A minibinder and its variants against a bacterial PadR-family regulator

The starting design is a 76-residue minibinder that lays three helices against its target, a bacterial PadR-family transcriptional regulator.

Target: MTPLPPSPPSDVLRGTLDLLVLKTLTLEPMHGWGISQRIQQFSEGVLDVNQGSLYPALQRLEQKGWIDSRWHTTENNRRAKYYSLTAAGRRALGAETDSWRRYVAAVDMILRIV

Starting binder: SRRRRVRRLVRRNRRLFRRSFREAQRIAREVGVTDEEEFVDIFLTLLSKYFSFEEVMDVNEYAEDVVREIRRDLRR

In silico complex, binder last:
């Protein structure tokens, strides 16, 4: 009997990506590649951030006023765009976390039907 | 040196840099980004799938040179 192949990392569902971005920004402002890597790091590699979805998510969150962005100058006169959580974003994080908990609980109830 | 590390990283991983660059072009068109600095931000975010945080920070410090080189390479 051969061993099962290892499971690949799971893609982040679009609805949860916004929540994860908001959560990472509670720690400190961060550029886009830092946000992506932090999500992967904190999930211990279980979640793989769809890079094509990350930038549109950042634009969507900024349009909602939940994050804002600033350009900072780096050592070689390069600029890096940093994203920060706003007060509205902190409130939204709370609400989105509660919604996620309810969603997970509901799914678990269905999966446990005998 | 940091510059030398970046040049070596690009040389050894040219396929991944080209892939990330083409994907950044696609995303930029999709969302309407025309500013070069914002394009670079997208590009670096995509590179972070393959490279460490420090490696991406290093690339950013020489991003103008890197982007110019990849852009030239893709036109051939």
């Amino acid at each position: 009997m051969t061993p099962l192949p290892p499971s690949p990392p799971s893609d982040v569902l679009r609805g949860t990506l916004d929540l994860l971005v908001l959560k990472t920004l509670t720690l400190e402002p961060m550029h886009g590649w830092g946000i992506s890597q932090r999500i992967q790091q904190f999930s211990e590699g279980v979640l793989d951030v769809n890079q094509g979805s990350l930038y549109p998510a950042l634009q969507r969150l900024e349009q909602k006023g939940w994050i804002d962005s600033r350009w900072h100058t780096t050592e070689n006169n390069r600029r890096a765009k940093y994203y920060s959580l706003t007060a509205a974003g902190r409130r939204a994080l709370g609400a989105e976390t509660d919604s996620w908990r309810r969603y997970v609980a509901a799914v678990d109830m269905i999966l446990r039907i005998v | 040196s940091r510059r030398r590390r970046v040049r070596r990283l690009v040389r050894r991983n040219r396929r991944l840099f080209r892939r990330s660059f083409r994907e950044a072009q696609r995303i930029a068109r999709e969302v309407g980004v025309t500013d070069e600095e914002e394009f670079v931000d997208i590009f670096l975010t995509l590179l972070s799938k393959y490279f460490s945080f420090e490696e991406v920070m290093d690339v950013n410090e020489y991003a103008e040179d890197v982007v110019r080189e990849i852009r030239r390479d893709l036109r051939r």

Helix 2 runs from the target's Trp33, past Tyr55, to a strand region bearing Trp71 and the basic Arg78, Arg79 and Lys81. Helix 1 also leans on target Tyr55, while helix 3 reaches from target Trp33 to Asn76. All structures and changes in binding here come from computation, not measurement. Edited residues are always the binder's, and the partners they touch are the target's.

1. Thr45→Phe and Glu61→Gln replace a threonine resting on Gly32 and Leu54 and a glutamate hydrogen-bonded to Thr74 and Asn76. The pair is predicted to weaken binding. No reliable placement emerges, perhaps because the ring crowds the target's helices.

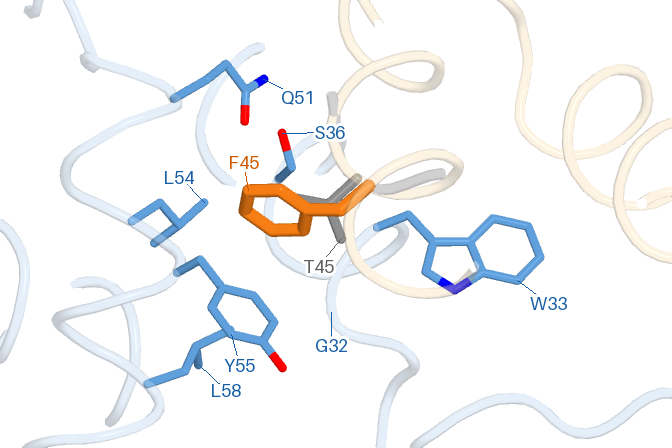
Thr45→Phe near target Gly32 and Leu54, with the old side chain gray, the new one orange and target residues blue. Dashes in these pictures mark polar contacts in a single prediction; a bond that most other predictions lack is treated as absent in the text.

2. Glu38→Met removes a hydrogen bond to Tyr55 and a salt bridge to Lys81, and Phe53→Val shrinks a residue lying against His31, Trp33 and Gly34. The modelled binder sticks about as before. Met38 lies along Tyr55, Trp71 and Lys81, and Val53 meets Trp33 and Gln37, so nonpolar contact may offset the lost bonds.

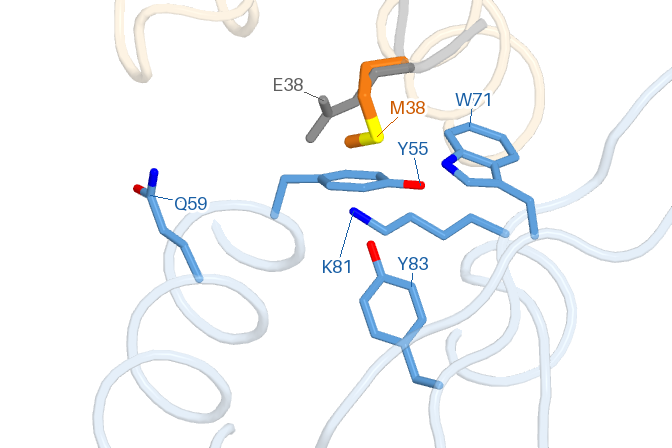
Glu38→Met beside target Tyr55, Trp71 and Lys81.

3. Arg26→Met and Glu64→Tyr change residues that only graze Gly52 and Arg78, respectively. The complex is expected to form about as readily. Tyr64 settles against Arg78 and Met26 finds no lasting partner, suggesting that both positions are peripheral.

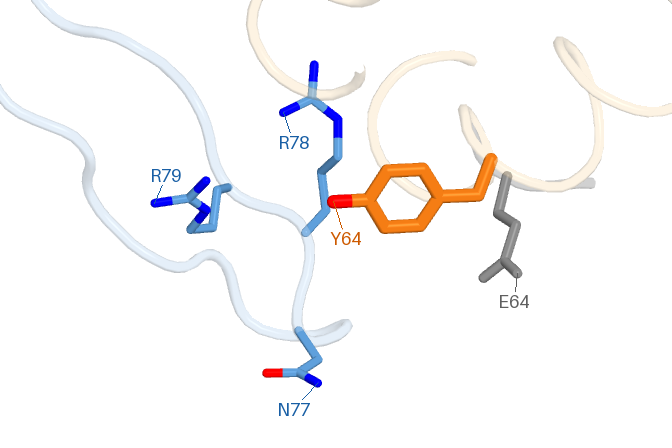
Glu64→Tyr beside target Asn77, Arg78 and Arg79.

4. Arg26→Leu comes with Asp35→Tyr; the arginine brushes Gly52, and the loop aspartate Trp71 and Arg79. This mutant is predicted to perform on par with the running best, still the starting design. Neither new side chain holds a contact, which probably explains the indifference.

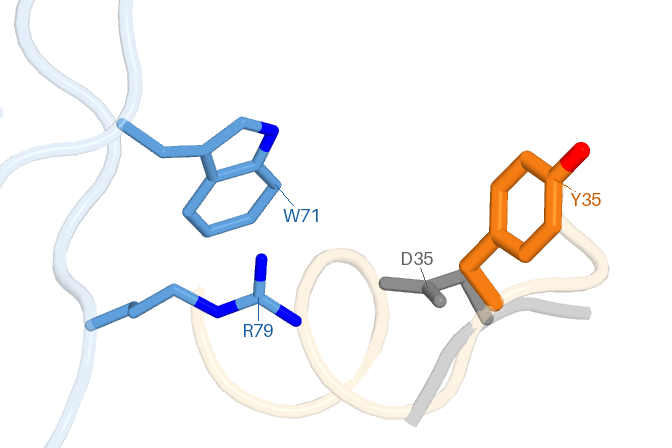
Asp35→Tyr near target Trp71 and Arg79.

5. Thr45→Phe, again at Gly32 and Leu54, now accompanies Asn60→His, at a backbone hydrogen bond to Arg78. Together they weaken predicted binding. The binder's position is again uncertain. Phenylalanine is the common suspect, though it is never tested alone.

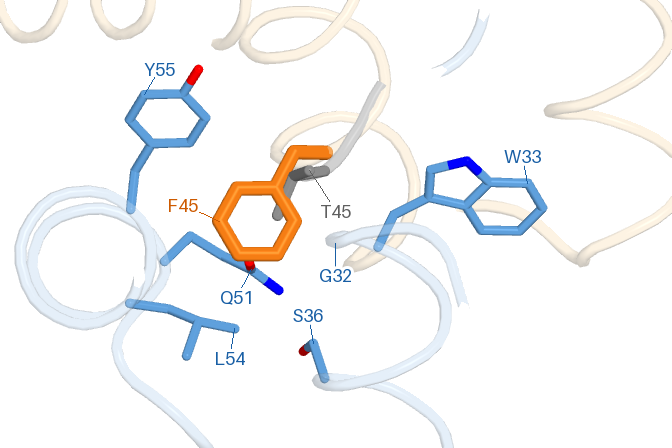
Thr45→Phe among target Gly32, Trp33, Leu54 and Tyr55.

6. Glu37→Asp shortens an acid that touches Trp71 and Arg79 and pairs with Arg78, while Leu46→Met alters a contact with Gln51. The binder is predicted to stick far more tightly, and this becomes the running best. Asp37 forms a salt bridge with Arg79 and a backbone hydrogen bond with Arg78, and Met46 reaches Gly52 as well as Gln51. Nearby, binder Asp35 pairs with Arg79, and binder Asp41 engages Arg78 and the Lys81 backbone. The acids seem to fit the basic strand better, although either edit could be responsible.

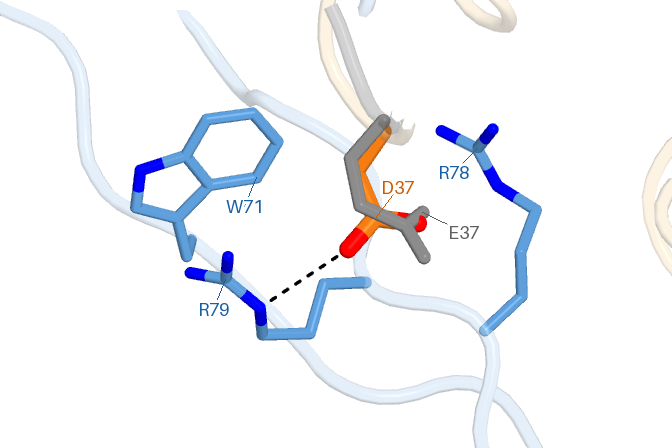
Glu37→Asp with target Trp71, Arg78 and Arg79.

7. Ile27→Phe, Asp37→Trp, Asp41→Met and Ser52→Gln change a contact with Gly52, the acids holding Arg79 and Arg78, and a loop residue skimming Gln37. The complex is expected to form far less readily. No dependable arrangement is found; stripping two acids from opposite the arginines is a plausible cause.

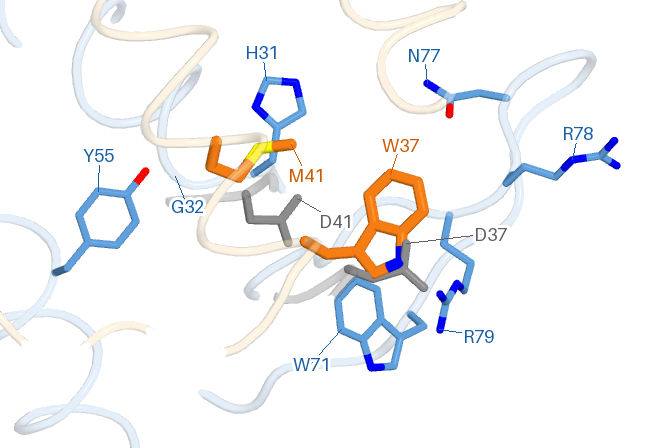
Asp37→Trp and Asp41→Met near target Trp71, Arg78 and Arg79.

8. Met46→Tyr changes the residue covering Gln51 and Gly52, and Glu61→Gly removes an acid bonded to Asn76 but close to the like-charged Glu75. Computed binding is on par with the running best. Tyr46 hydrogen-bonds to the Gly52 backbone and Gly61 keeps a backbone bond to Asn76, but binder Glu38 lets go of Tyr55. Gains and losses may cancel.

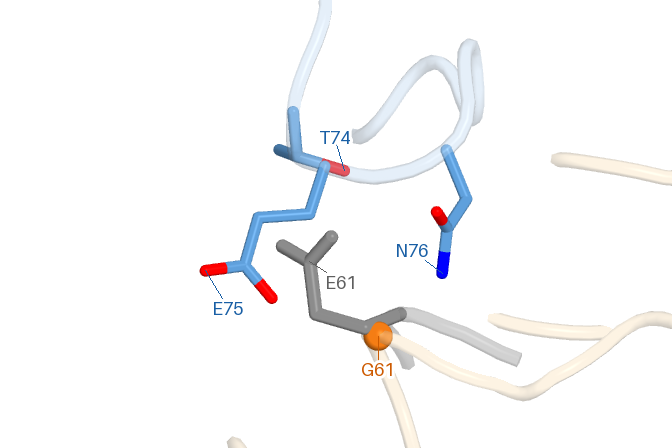
Glu61→Gly beside target Thr74, Glu75 and Asn76.

9. Val33→Tyr, Ile42→His, Leu44→Phe and Glu61→Leu alter, in order, a glancing contact with Tyr55, a firmer one with the same ring, packing against Trp33 and bonds to Asn76. They greatly weaken predicted binding. The model cannot place the binder with confidence, possibly because polar histidine and bulkier phenylalanine fit poorly against the target's rings.

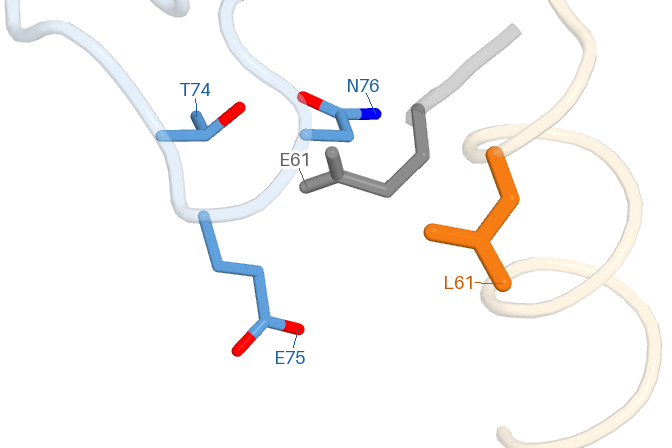
Glu61→Leu near target Thr74, Glu75 and Asn76.

10. Asp37→Glu and Glu38→Asp resize the acids paired with Arg79 and Lys81, Thr45→Glu changes a residue now touching Gln51, and Ser48→Pro replaces one bonded to Ser36 and Gln37. The modelled binder sticks far less tightly. It has no trustworthy orientation. Proline may distort helix 2, and burying a charge at position 45 could be costly.

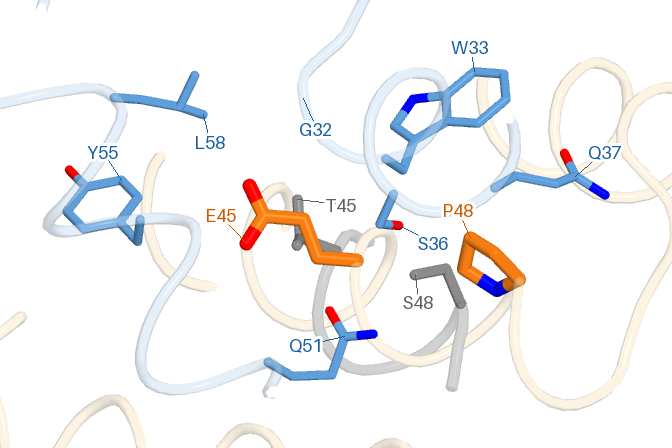
Thr45→Glu and Ser48→Pro near target Trp33, Ser36, Gln37 and Gln51.

11. Glu38→Trp and Asp41→Asn neutralize two acids, the first bonded to Tyr55 and Lys81, the second to Arg78 and the Lys81 backbone. The complex is predicted to form far less readily, with no clear geometry. Since the mutant carrying neutral Met38 is tolerated, tryptophan's bulk or the lost charge at 41 seems the likelier cause.

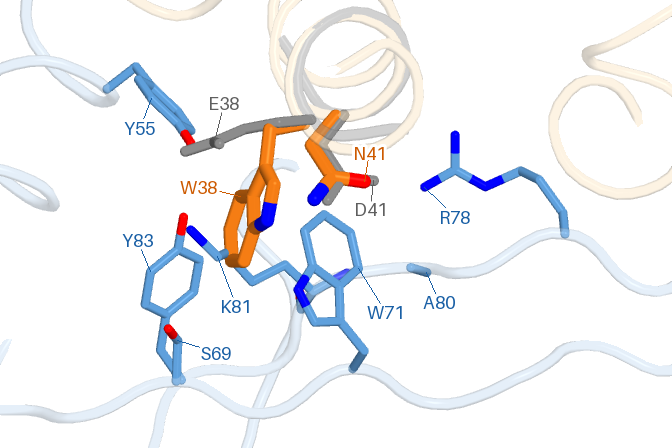
Glu38→Trp and Asp41→Asn laid onto the earlier design's pose, with target Tyr55, Trp71, Arg78 and Lys81.

12. Val31→Thr, Asp37→Leu, Phe53→Leu and Asn60→Asp affect, respectively, contacts with Pro56 and Gln59, the Arg79 salt bridge, packing around Trp33 and a hydrogen bond to Arg78. The mutant is predicted to perform worse than the running best. Thr31 keeps its partners and Asp60 pairs with Arg78, but Leu53 touches only Gln37. Target Arg79 also loses its salt bridges to binder positions 35 and 37, which may outweigh the gain.

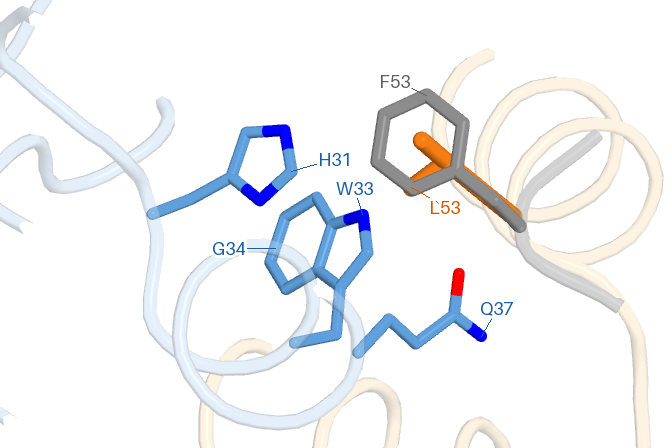
Phe53→Leu with target His31, Trp33, Gly34 and Gln37.

13. Asp35→Trp, Met46→Leu, Ser48→His and Phe53→Tyr replace partners of Arg79, Gly52, Ser36 and Trp33, respectively. They sharply weaken computed binding. Trp35 meets Trp71 and Tyr53 hydrogen-bonds to His31, but Leu46 loses Gly52 and His48 lacks the serine's hydrogen bonds. Position 35 gives up Arg79, and binder Asp41 releases Arg78 and Lys81, so a disrupted polar network is a reasonable explanation.

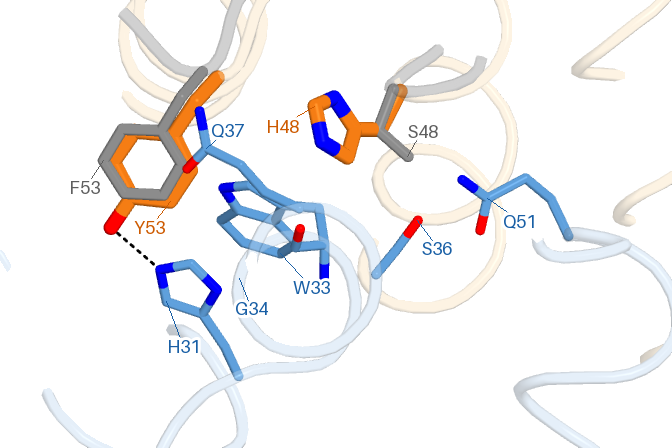
Phe53→Tyr and Ser48→His near target His31, Trp33, Ser36 and Gln37.

14. Val40→Lys and Thr45→Ile change residues resting on Arg78 and Gln51, while Asn60→Glu and Glu61→Ser change hydrogen-bond partners of Arg78 and Asn76. The binder is expected to stick more tightly, and all four edits carry forward. Ile45 nestles among Gly32, Trp33, Gln51, Leu54 and Tyr55, and Lys40 stays against Arg78. Glu60 pairs with Arg78 and bonds to Thr74 and Asn76, while Ser61 holds Asn76 without putting a charge beside Glu75. Fuller packing and reduced repulsion could both contribute.

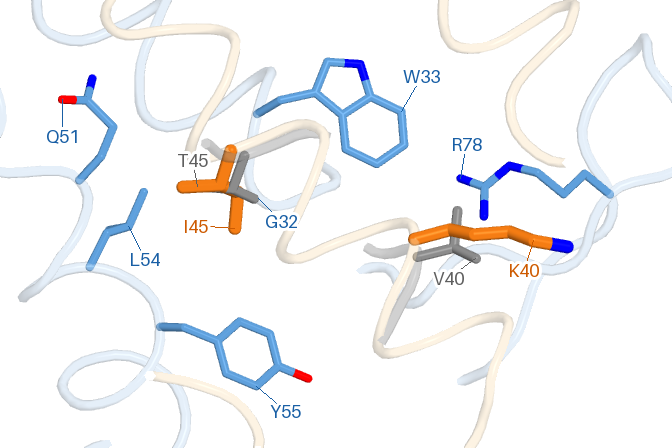
Thr45→Ile and Val40→Lys with target Trp33, Leu54, Tyr55 and Arg78.

15. Glu38→Ile replaces the acid bonded to Tyr55 and Lys81, and Leu44→Gln puts an amide where leucine meets Trp33. The modelled complex forms less readily. Both new residues still touch the aromatic rings, but position 38 loses its polar bonds. Met38 also lacks those bonds yet reaches Lys81, so isoleucine's shape or the polarity of Gln44 may matter more than charge.

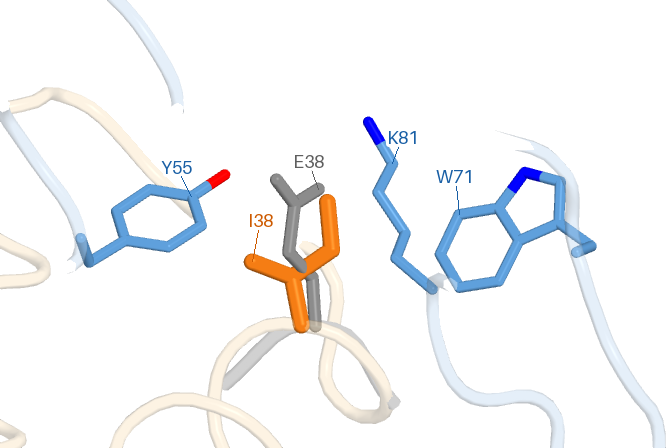
Glu38→Ile beside target Tyr55, Trp71 and Lys81.

16. Phe53→His changes a ring now touching only Gln37, and Glu60→Asn restores the original residue in place of the acid paired with Arg78. This mutant is predicted to outperform the running best, and replaces it. His53 hydrogen-bonds to Gln37, Asn60 bonds to Thr74 and Arg78, and binder Asp37 now pairs with both arginines. A polar ring may suit the glutamine, and Arg78 apparently needs no acid at position 60, but the two effects cannot be separated.

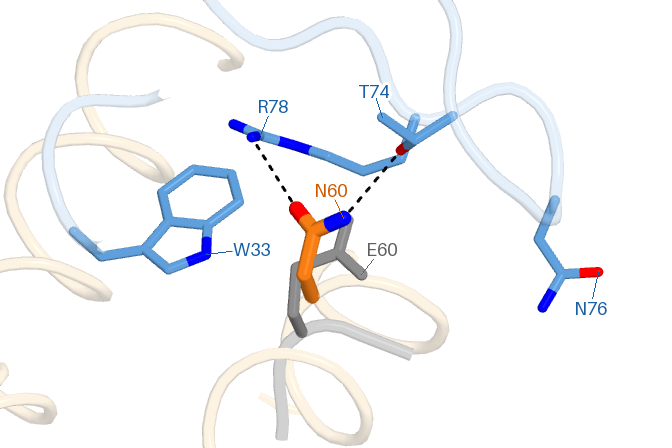
Glu60→Asn among target Trp33, Thr74, Asn76 and Arg78.

Mutant 16 is the overall best, with a confidently modelled interface and far better predicted binding than the start. It carries Glu37→Asp, Val40→Lys, Thr45→Ile, Leu46→Met, Phe53→His and Glu61→Ser.

Final binder: SRRRRVRRLVRRNRRLFRRSFREAQRIAREVGVTDEDEFKDIFLIMLSKYFSHEEVMDVNSYAEDVVREIRRDLRR

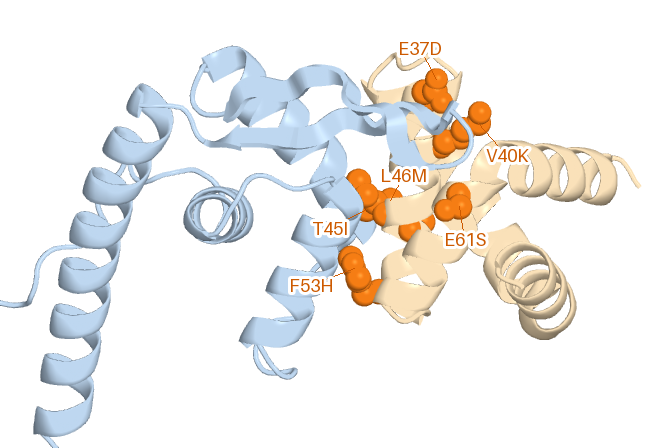
The final complex, with the target pale blue, the binder pale orange and side chains that differ from the start as orange spheres.

The predictions favor an interface carried mainly by helix 2 and the loop before it. Binder Asp35, Asp37, Glu38 and Asp41 supply acids for the target's Arg78, Arg79 and Lys81. Aliphatic side chains at binder positions 42, 44, 45 and 46 cover target Trp33 and the stretch from Gln51 to Tyr55. Neutral hydrogen-bonding residues suit binder positions 48 and 53, near target Ser36 and Gln37, and positions 60 and 61, near target Thr74 to Arg78.

Because every mutant combines edits, the cautions are inferences. The predictions disfavor trading away the acids at binder positions 37 and 41, tryptophan at 38, polar residues at 42 or 44, a ring or charge at 45, and proline within helix 2.